# Antibody Fv variants against PRTRC system protein C

The target is PRTRC system protein C from Azohydromonas.

Target sequence: MAIEVKPIQRRFFYNGVQLADFPGLDAKGVRDMHAEEISELASAEVVYGEITDGVQEITFRRAVETKG

Starting Fv (heavy chain H: and light chain L:, each numbered sequentially; target residues take no prefix): VH: QVQLKESGPGLVAPSQSLSITCTVSGFSLTSYAVNWIRQPPGKGLEWLGMIDYDGNTEYNSALKSRLSITKDNSKSQVFLKMNSLQTDDTARYYCARGMDGGGKSFLFEYWGQGTLVTVSA VL: DIQMTQTTSSLSASLGDRVTISCRASHDIYKGLNWYQQKPDGTLKLLIYYSKRLQSGVPSRFSGSGSGTDYSLTISNLEQEDVATYFCQQIKDLPLTFGGGTKLEIK

A model of the two together, with the target as the first chain:
Amino acid sequence: MAIEVKPIQRRFFYNGVQLADFPGLDAKGVRDMHAEEISELASAEVVYGEITDGVQEITFRRAVETKG
Amino acid sequence: QVQLKESGPGLVAPSQSLSITCTVSGFSLTSYAVNWIRQPPGKGLEWLGMIDYDGNTEYNSALKSRLSITKDNSKSQVFLKMNSLQTDDTARYYCARGMDGGGKSFLFEYWGQGTLVTVSA
Amino acid sequence: DIQMTQTTSSLSASLGDRVTISCRASHDIYKGLNWYQQKPDGTLKLLIYYSKRLQSGVPSRFSGSGSGTDYSLTISNLEQEDVATYFCQQIKDLPLTFGGGTKLEIK
């Protein structure tokens, strides 16, 4: 019996729409790449979901600023 | 002041192993990834792999079975080892650092001068 | 693997010319494309990243454009110091891959 351990897959989302991954970049790097076409992503919060069946969903969310 | 410098053996016989050291200065290996790229004479560039600030590695899948990248953070050195050399491994070998230690790690802002490795019988 | 193609391997132009170097990806790379200059002595320099962003210290006569699979580097007002080989590189997927290079000469 041979068991191969696979890396955790990532899936990125903004407003419910899946965005392409950039393997080798951290989640902020992926956000910054997509910010080239979706400018509001440049300051978006990175929200890490739970890992389910070897997949982690990562959501970009517009930052909720609390005015001081 | 950010500098990278490769040091290698020059000439290596086929079937032997290659060891190249990238010595860095002006930044910490605990904060930045280092990438390895090679260029055969008169040809294009081939990415070999990288080691990140935490020591995690990524390798070009075409070469993965023959490559090992390690580092010594305290000595500011990154090591490339390649086994089972053949004549088509003749190339100039470069190490490079990205623009930052995170999402811009693949934007190679700083390069070493490269070291020529010739694989010849 | 994503294949990067620079169909023009060599280009000859005159001082003051405007030249455009093309680069095509086998898959959408979402503007994850860089341009490098390699001088005749072998030294490498990042010119453009993310398809269009100019690296610090690079003259503004260099510009990049493109999206999807089709990208280009434009050099306006060509100068003697621009004699070099130009490589595109994608950062969308591993392994990172480069185009074959376009050698620019001044006639």

None of these antibodies has been made or assayed, and all structures and binding effects are computed predictions.

## 1. L:K31

The first substitution is K to F at position 31 of CDR-L1. L:K31 lies against the target's helical residue E37 and forms a salt bridge with it.

The variant is expected to be a weaker binder than the starting Fv, which remains the working design. It cannot be placed reliably on the target. A phenyl ring cannot pair with a carboxylate, so the missing charge is a likely cause.

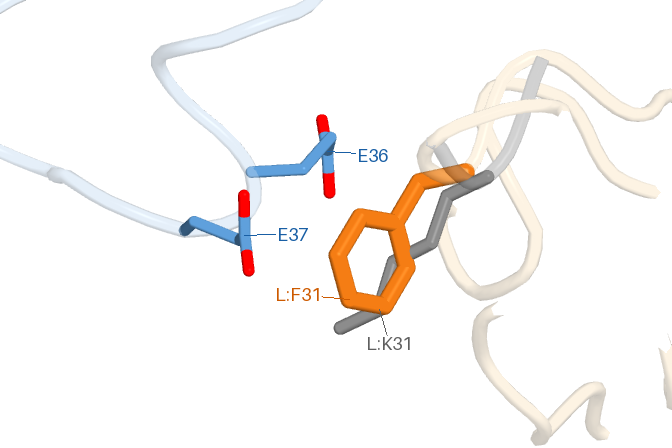
L:K31 to F beside E36 and E37, with the old side chain gray, the new one orange and target residues blue. In every panel, a dashed line is a polar contact in that particular model; the text follows the consensus of the predictions, so the two can differ.

## 2. L:Y30 and L:G32

This variant combines Y to F at position 30 with G to N at position 32, both in CDR-L1. L:Y30 rests on A20 and F22, while L:G32 only grazes F22 and M33.

The pair is predicted to be deleterious and is dropped. With the binding geometry uncertain, neither the lost hydroxyl nor the added amide can be singled out.

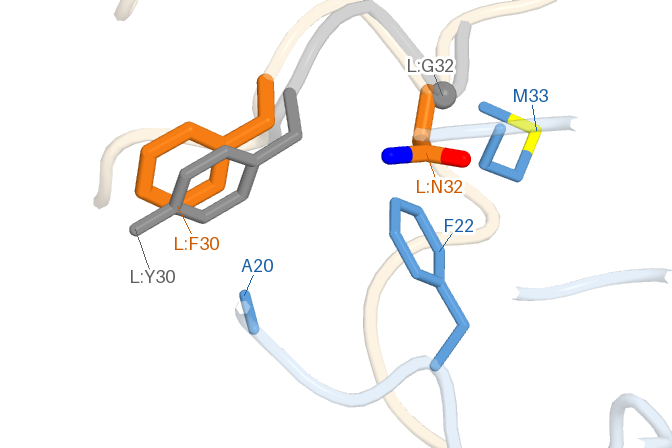
L:Y30 to F and L:G32 to N, laid onto the earlier design's pose, with A20, F22 and M33.

## 3. L:I91

In CDR-L3, the substitution is I to V at position 91. The isoleucine sits against M33.

A weaker binder is expected, so L:I91 stays. The model finds no dependable placement. Valine is one carbon shorter and may leave a gap beside the nonpolar methionine.

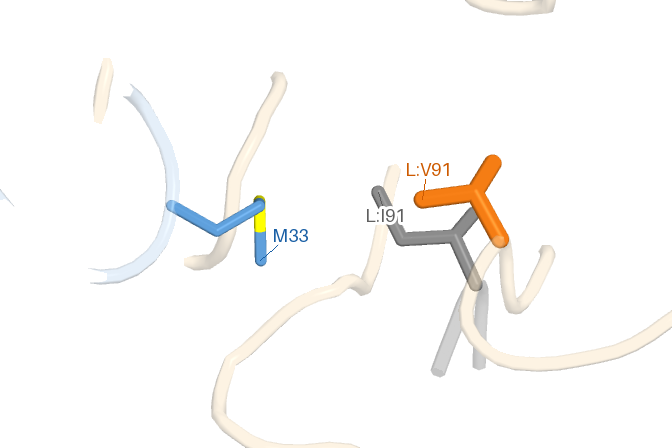
L:I91 to V, with M33.

## 4. L:D93 and L:L94

Two CDR-L3 neighbors change: D to I at position 93 and L to F at position 94. L:D93 brushes D21 and P23, and L:L94 leans on P23.

Together they are predicted to be deleterious, and neither is kept. The new contacts are unresolved. Lost polarity and added bulk beside the target's loop are both possible causes.

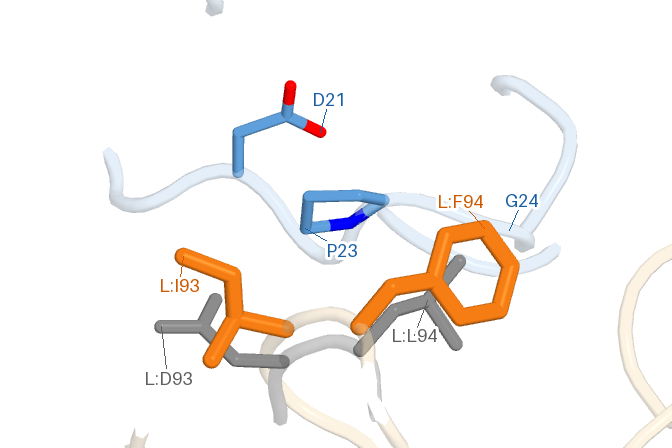
L:D93 to I and L:L94 to F, with D21, P23 and G24.

## 5. L:Y50 and L:D93

Here Y to L at position 50, in CDR-L2, accompanies D to E at position 93. The L:Y50 ring covers M33 and E36, whereas L:D93 sits at the margin of D21 and P23.

This variant is expected to be a weaker binder and is set aside. Its orientation is unclear. Losing a broad ring from the helix surface seems the larger change, but the longer acid could also contribute.

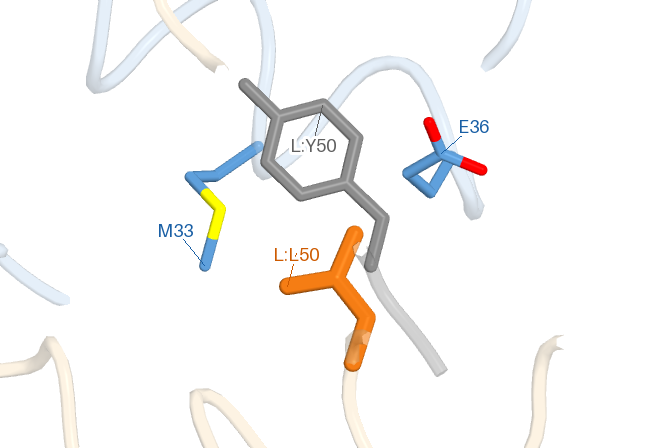
L:Y50 to L, with M33 and E36.

## 6. L:I29 and L:L94

The substitutions are I to F at position 29, in CDR-L1, and L to W at position 94. L:I29 makes marginal contact with F22, and L:L94 rests on P23.

The combination is predicted to be deleterious, leaving the working design unchanged. No trustworthy complex emerges. Both aromatic replacements of L:L94 fare poorly, hinting at limited room, though each comes with a second substitution.

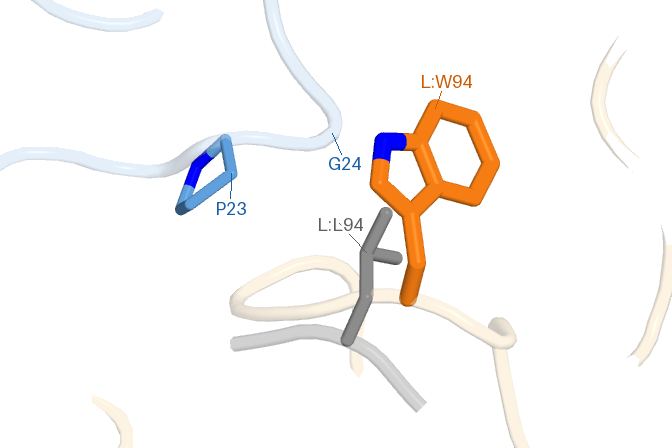
L:L94 to W, with P23 and G24.

## 7. H:G103

In CDR-H3, the substitution is G to L at position 103. The glycine skims L25, D26 and G29.

Leucine is expected to make a weaker binder and is not adopted. The model does not settle on a binding mode. The loop may need glycine's small size or backbone freedom to approach the target.

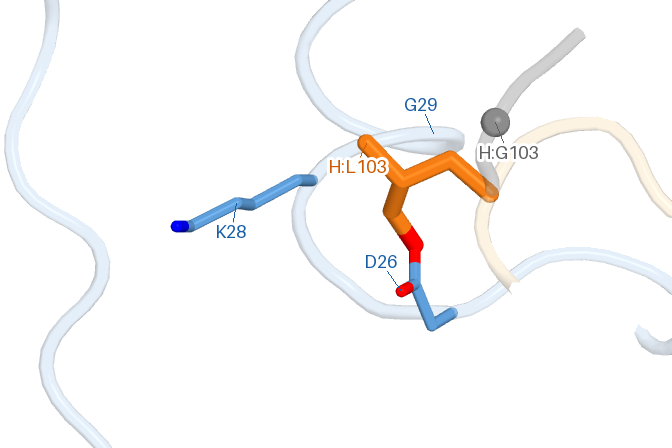
H:G103 to L, with D26, K28 and G29.

## 8. L:Y30 and L:G32

This variant pairs Y to W at position 30 with G to K at position 32. L:Y30 contacts A20 and F22, and L:G32 lies just within reach of F22 and M33.

The net effect is predicted to be neutral, and the working design stands. The Fv binds in a different modelled pose, with L:W30 on A20, and L:K32 against F22 and hydrogen bonded to the D21 backbone. The lysine's gains may simply offset contacts lost in the rearrangement.

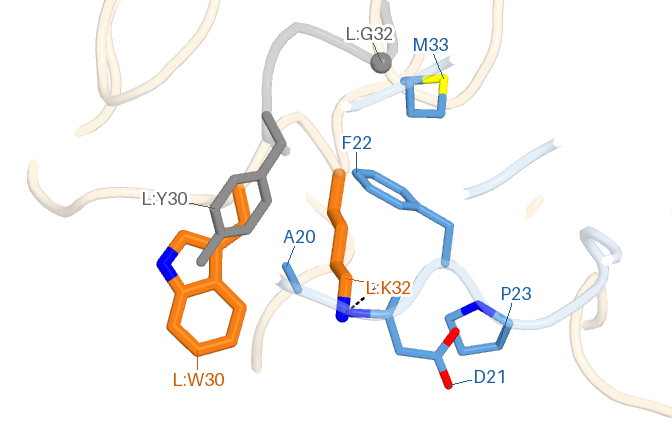
L:Y30 to W and L:G32 to K, with A20, D21, F22, P23 and M33.

## 9. L:D93

The only substitution is D to H at position 93, where the aspartate has glancing contact with D21 and P23.

Histidine is predicted to be deleterious, so the aspartate stays. No reliable pose results, and such sparse contacts do not explain the loss. Every variant replacing L:D93, even with glutamate, does worse, so it may help shape CDR-L3.

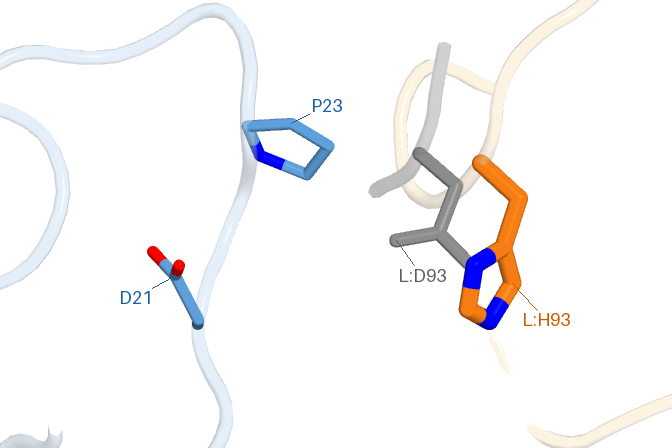
L:D93 to H, with D21 and P23.

## 10. H:F106

Next comes F to I at position 106 of CDR-H3. The phenylalanine lies over G24 and L25 in the target's loop.

The variant is expected to be a stronger binder and becomes the working design. H:I106 touches the same two residues, while L:L94 loses its packing on P23. The contacts do not account for the gain, though a smaller, branched side chain may fit this nonpolar patch better.

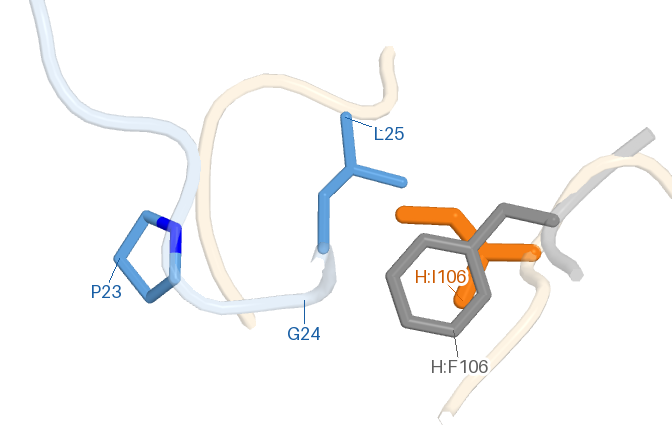
H:F106 to I, with P23, G24 and L25.

## 11. L:Y50 and L:K52

CDR-L2 receives Y to F at position 50 and K to R at position 52. L:Y50 lies on M33 and E36, and L:K52 scarcely reaches E36.

These substitutions are predicted to be beneficial, and both join H:I106 in the working design. L:F50 extends its packing to D32, and L:R52 forms a salt bridge with E36. Broader ring contact and arginine's greater reach could each help.

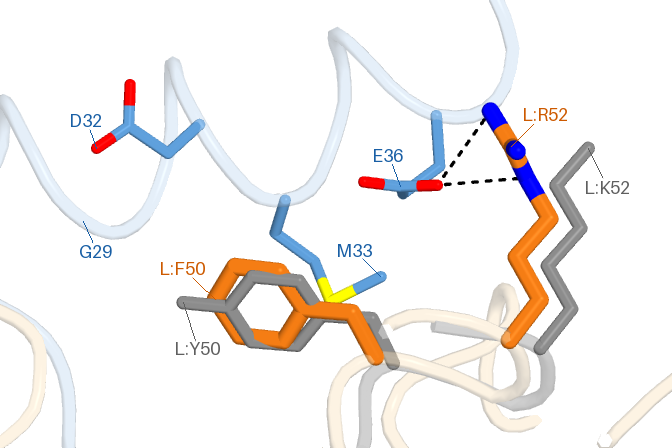
L:Y50 to F and L:K52 to R, with G29, D32, M33 and E36.

## 12. L:F50

The substitution is F to L at position 50, where the ring spans D32, M33 and E36.

A much weaker binder is expected, and L:F50 is retained. Leucine holds on to M33 alone. In agreement with variant 5, hydrophobicity seems insufficient here without a flat ring to cover the helix.

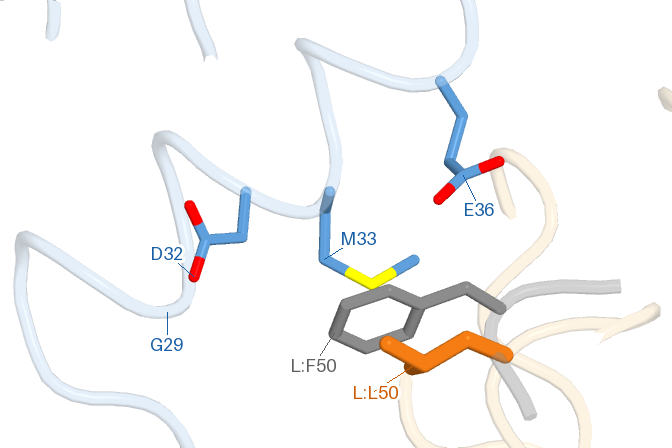
L:F50 to L, with G29, D32, M33 and E36.

## 13. L:R52 and L:K92

This variant has R to K at position 52 and, in CDR-L3, K to F at position 92. L:R52 forms a salt bridge with E36, while L:K92 lies along F22 and hydrogen bonds to the D21 backbone.

The pair is predicted to be strongly deleterious and is discarded. L:K52 hydrogen bonds to the E36 backbone without the salt bridge, and L:F92 keeps F22 but loses the bond to D21. These polar losses probably explain the drop, in unknown proportions.

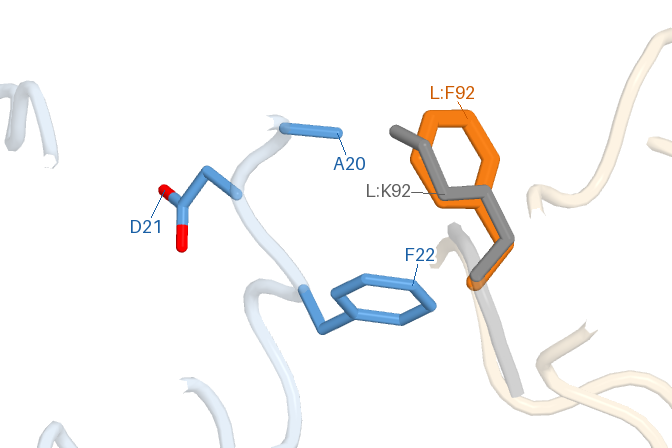
L:K92 to F, with A20, D21 and F22.

## 14. H:G102 and H:K104

CDR-H3 takes G to Y at position 102 and K to R at position 104. H:G102 has only slight contact with D26, as does H:K104 with D32.

The result is expected to be a stronger binder, and both substitutions enter the working design. H:Y102 packs against K28, G29 and D32 and hydrogen bonds to D32. H:R104 runs along G24, L25 and D26, hydrogen bonds to the P23 backbone, and makes a main-chain hydrogen bond with D26. L:L94 also regains P23. The gain probably reflects CDR-H3 engaging loop and helix together, though neither substitution is tried alone.

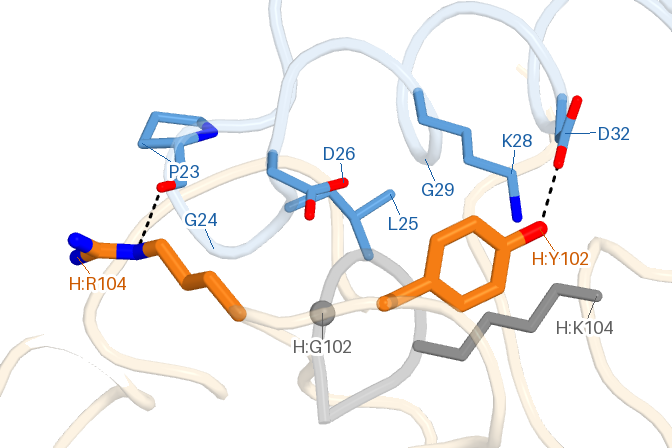
H:G102 to Y and H:K104 to R, with P23, G24, L25, D26, K28, G29 and D32.

## 15. L:Y30

The substitution is Y to V at position 30. In the working design, this tyrosine packs only on A20.

The change is predicted to be neutral and is not carried forward. L:V30 contacts F22 instead, apparently trading one small nonpolar contact for another.

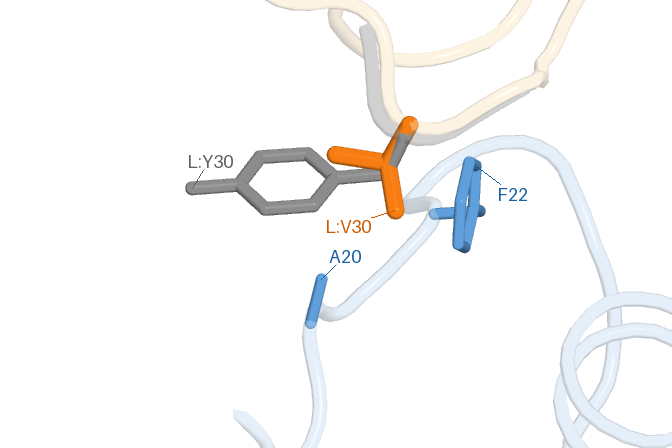
L:Y30 to V, with A20 and F22.

## The final design

Variant 14 is the best overall, carrying H:Y102, H:R104, H:I106, L:F50 and L:R52. It is expected to be a much stronger binder than the starting Fv, although its modelled interface has only moderate confidence.

Final sequence: VH: QVQLKESGPGLVAPSQSLSITCTVSGFSLTSYAVNWIRQPPGKGLEWLGMIDYDGNTEYNSALKSRLSITKDNSKSQVFLKMNSLQTDDTARYYCARGMDGYGRSILFEYWGQGTLVTVSA VL: DIQMTQTTSSLSASLGDRVTISCRASHDIYKGLNWYQQKPDGTLKLLIYFSRRLQSGVPSRFSGSGSGTDYSLTISNLEQEDVATYFCQQIKDLPLTFGGGTKLEIK

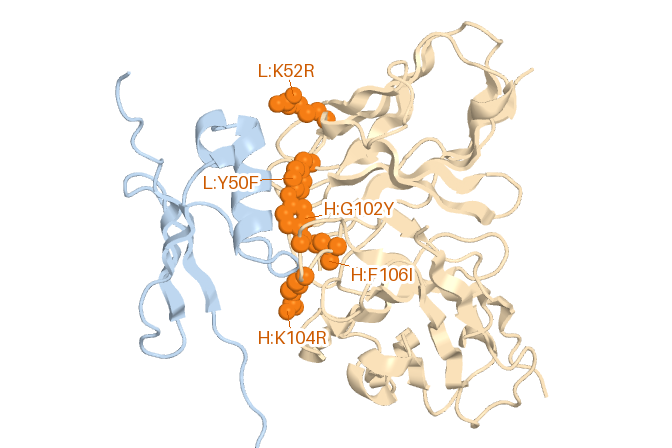
The whole final complex, with the target pale blue, the Fv pale orange and side chains that differ from the start as orange spheres.

## What the predictions favor

On the target's acidic helix, the predictions favor an aromatic ring, L:F50, across D32, M33 and E36, flanked by positive charges: L:R52 and L:R53 for E36, and L:K31 for E37. H:Y102 adds a ring and a hydrogen bond at D32.

The loop from A20 to D26 suits nonpolar packing combined with hydrogen bonds to its backbone. Aliphatic H:I106, H:L107 and L:L94 cover P23 to L25, while the long, basic H:R104 and L:K92 both pack and donate hydrogen bonds. The backbones of H:G101 and H:G103 bond to K28 and D26. Position L:30 tolerates a smaller side chain.

The predictions argue against leucine at L:50 or H:103, phenylalanine at L:31, shortening L:I91 and replacing L:D93. Aromatics at L:92 and L:94 also look unfavorable, on evidence from paired substitutions only.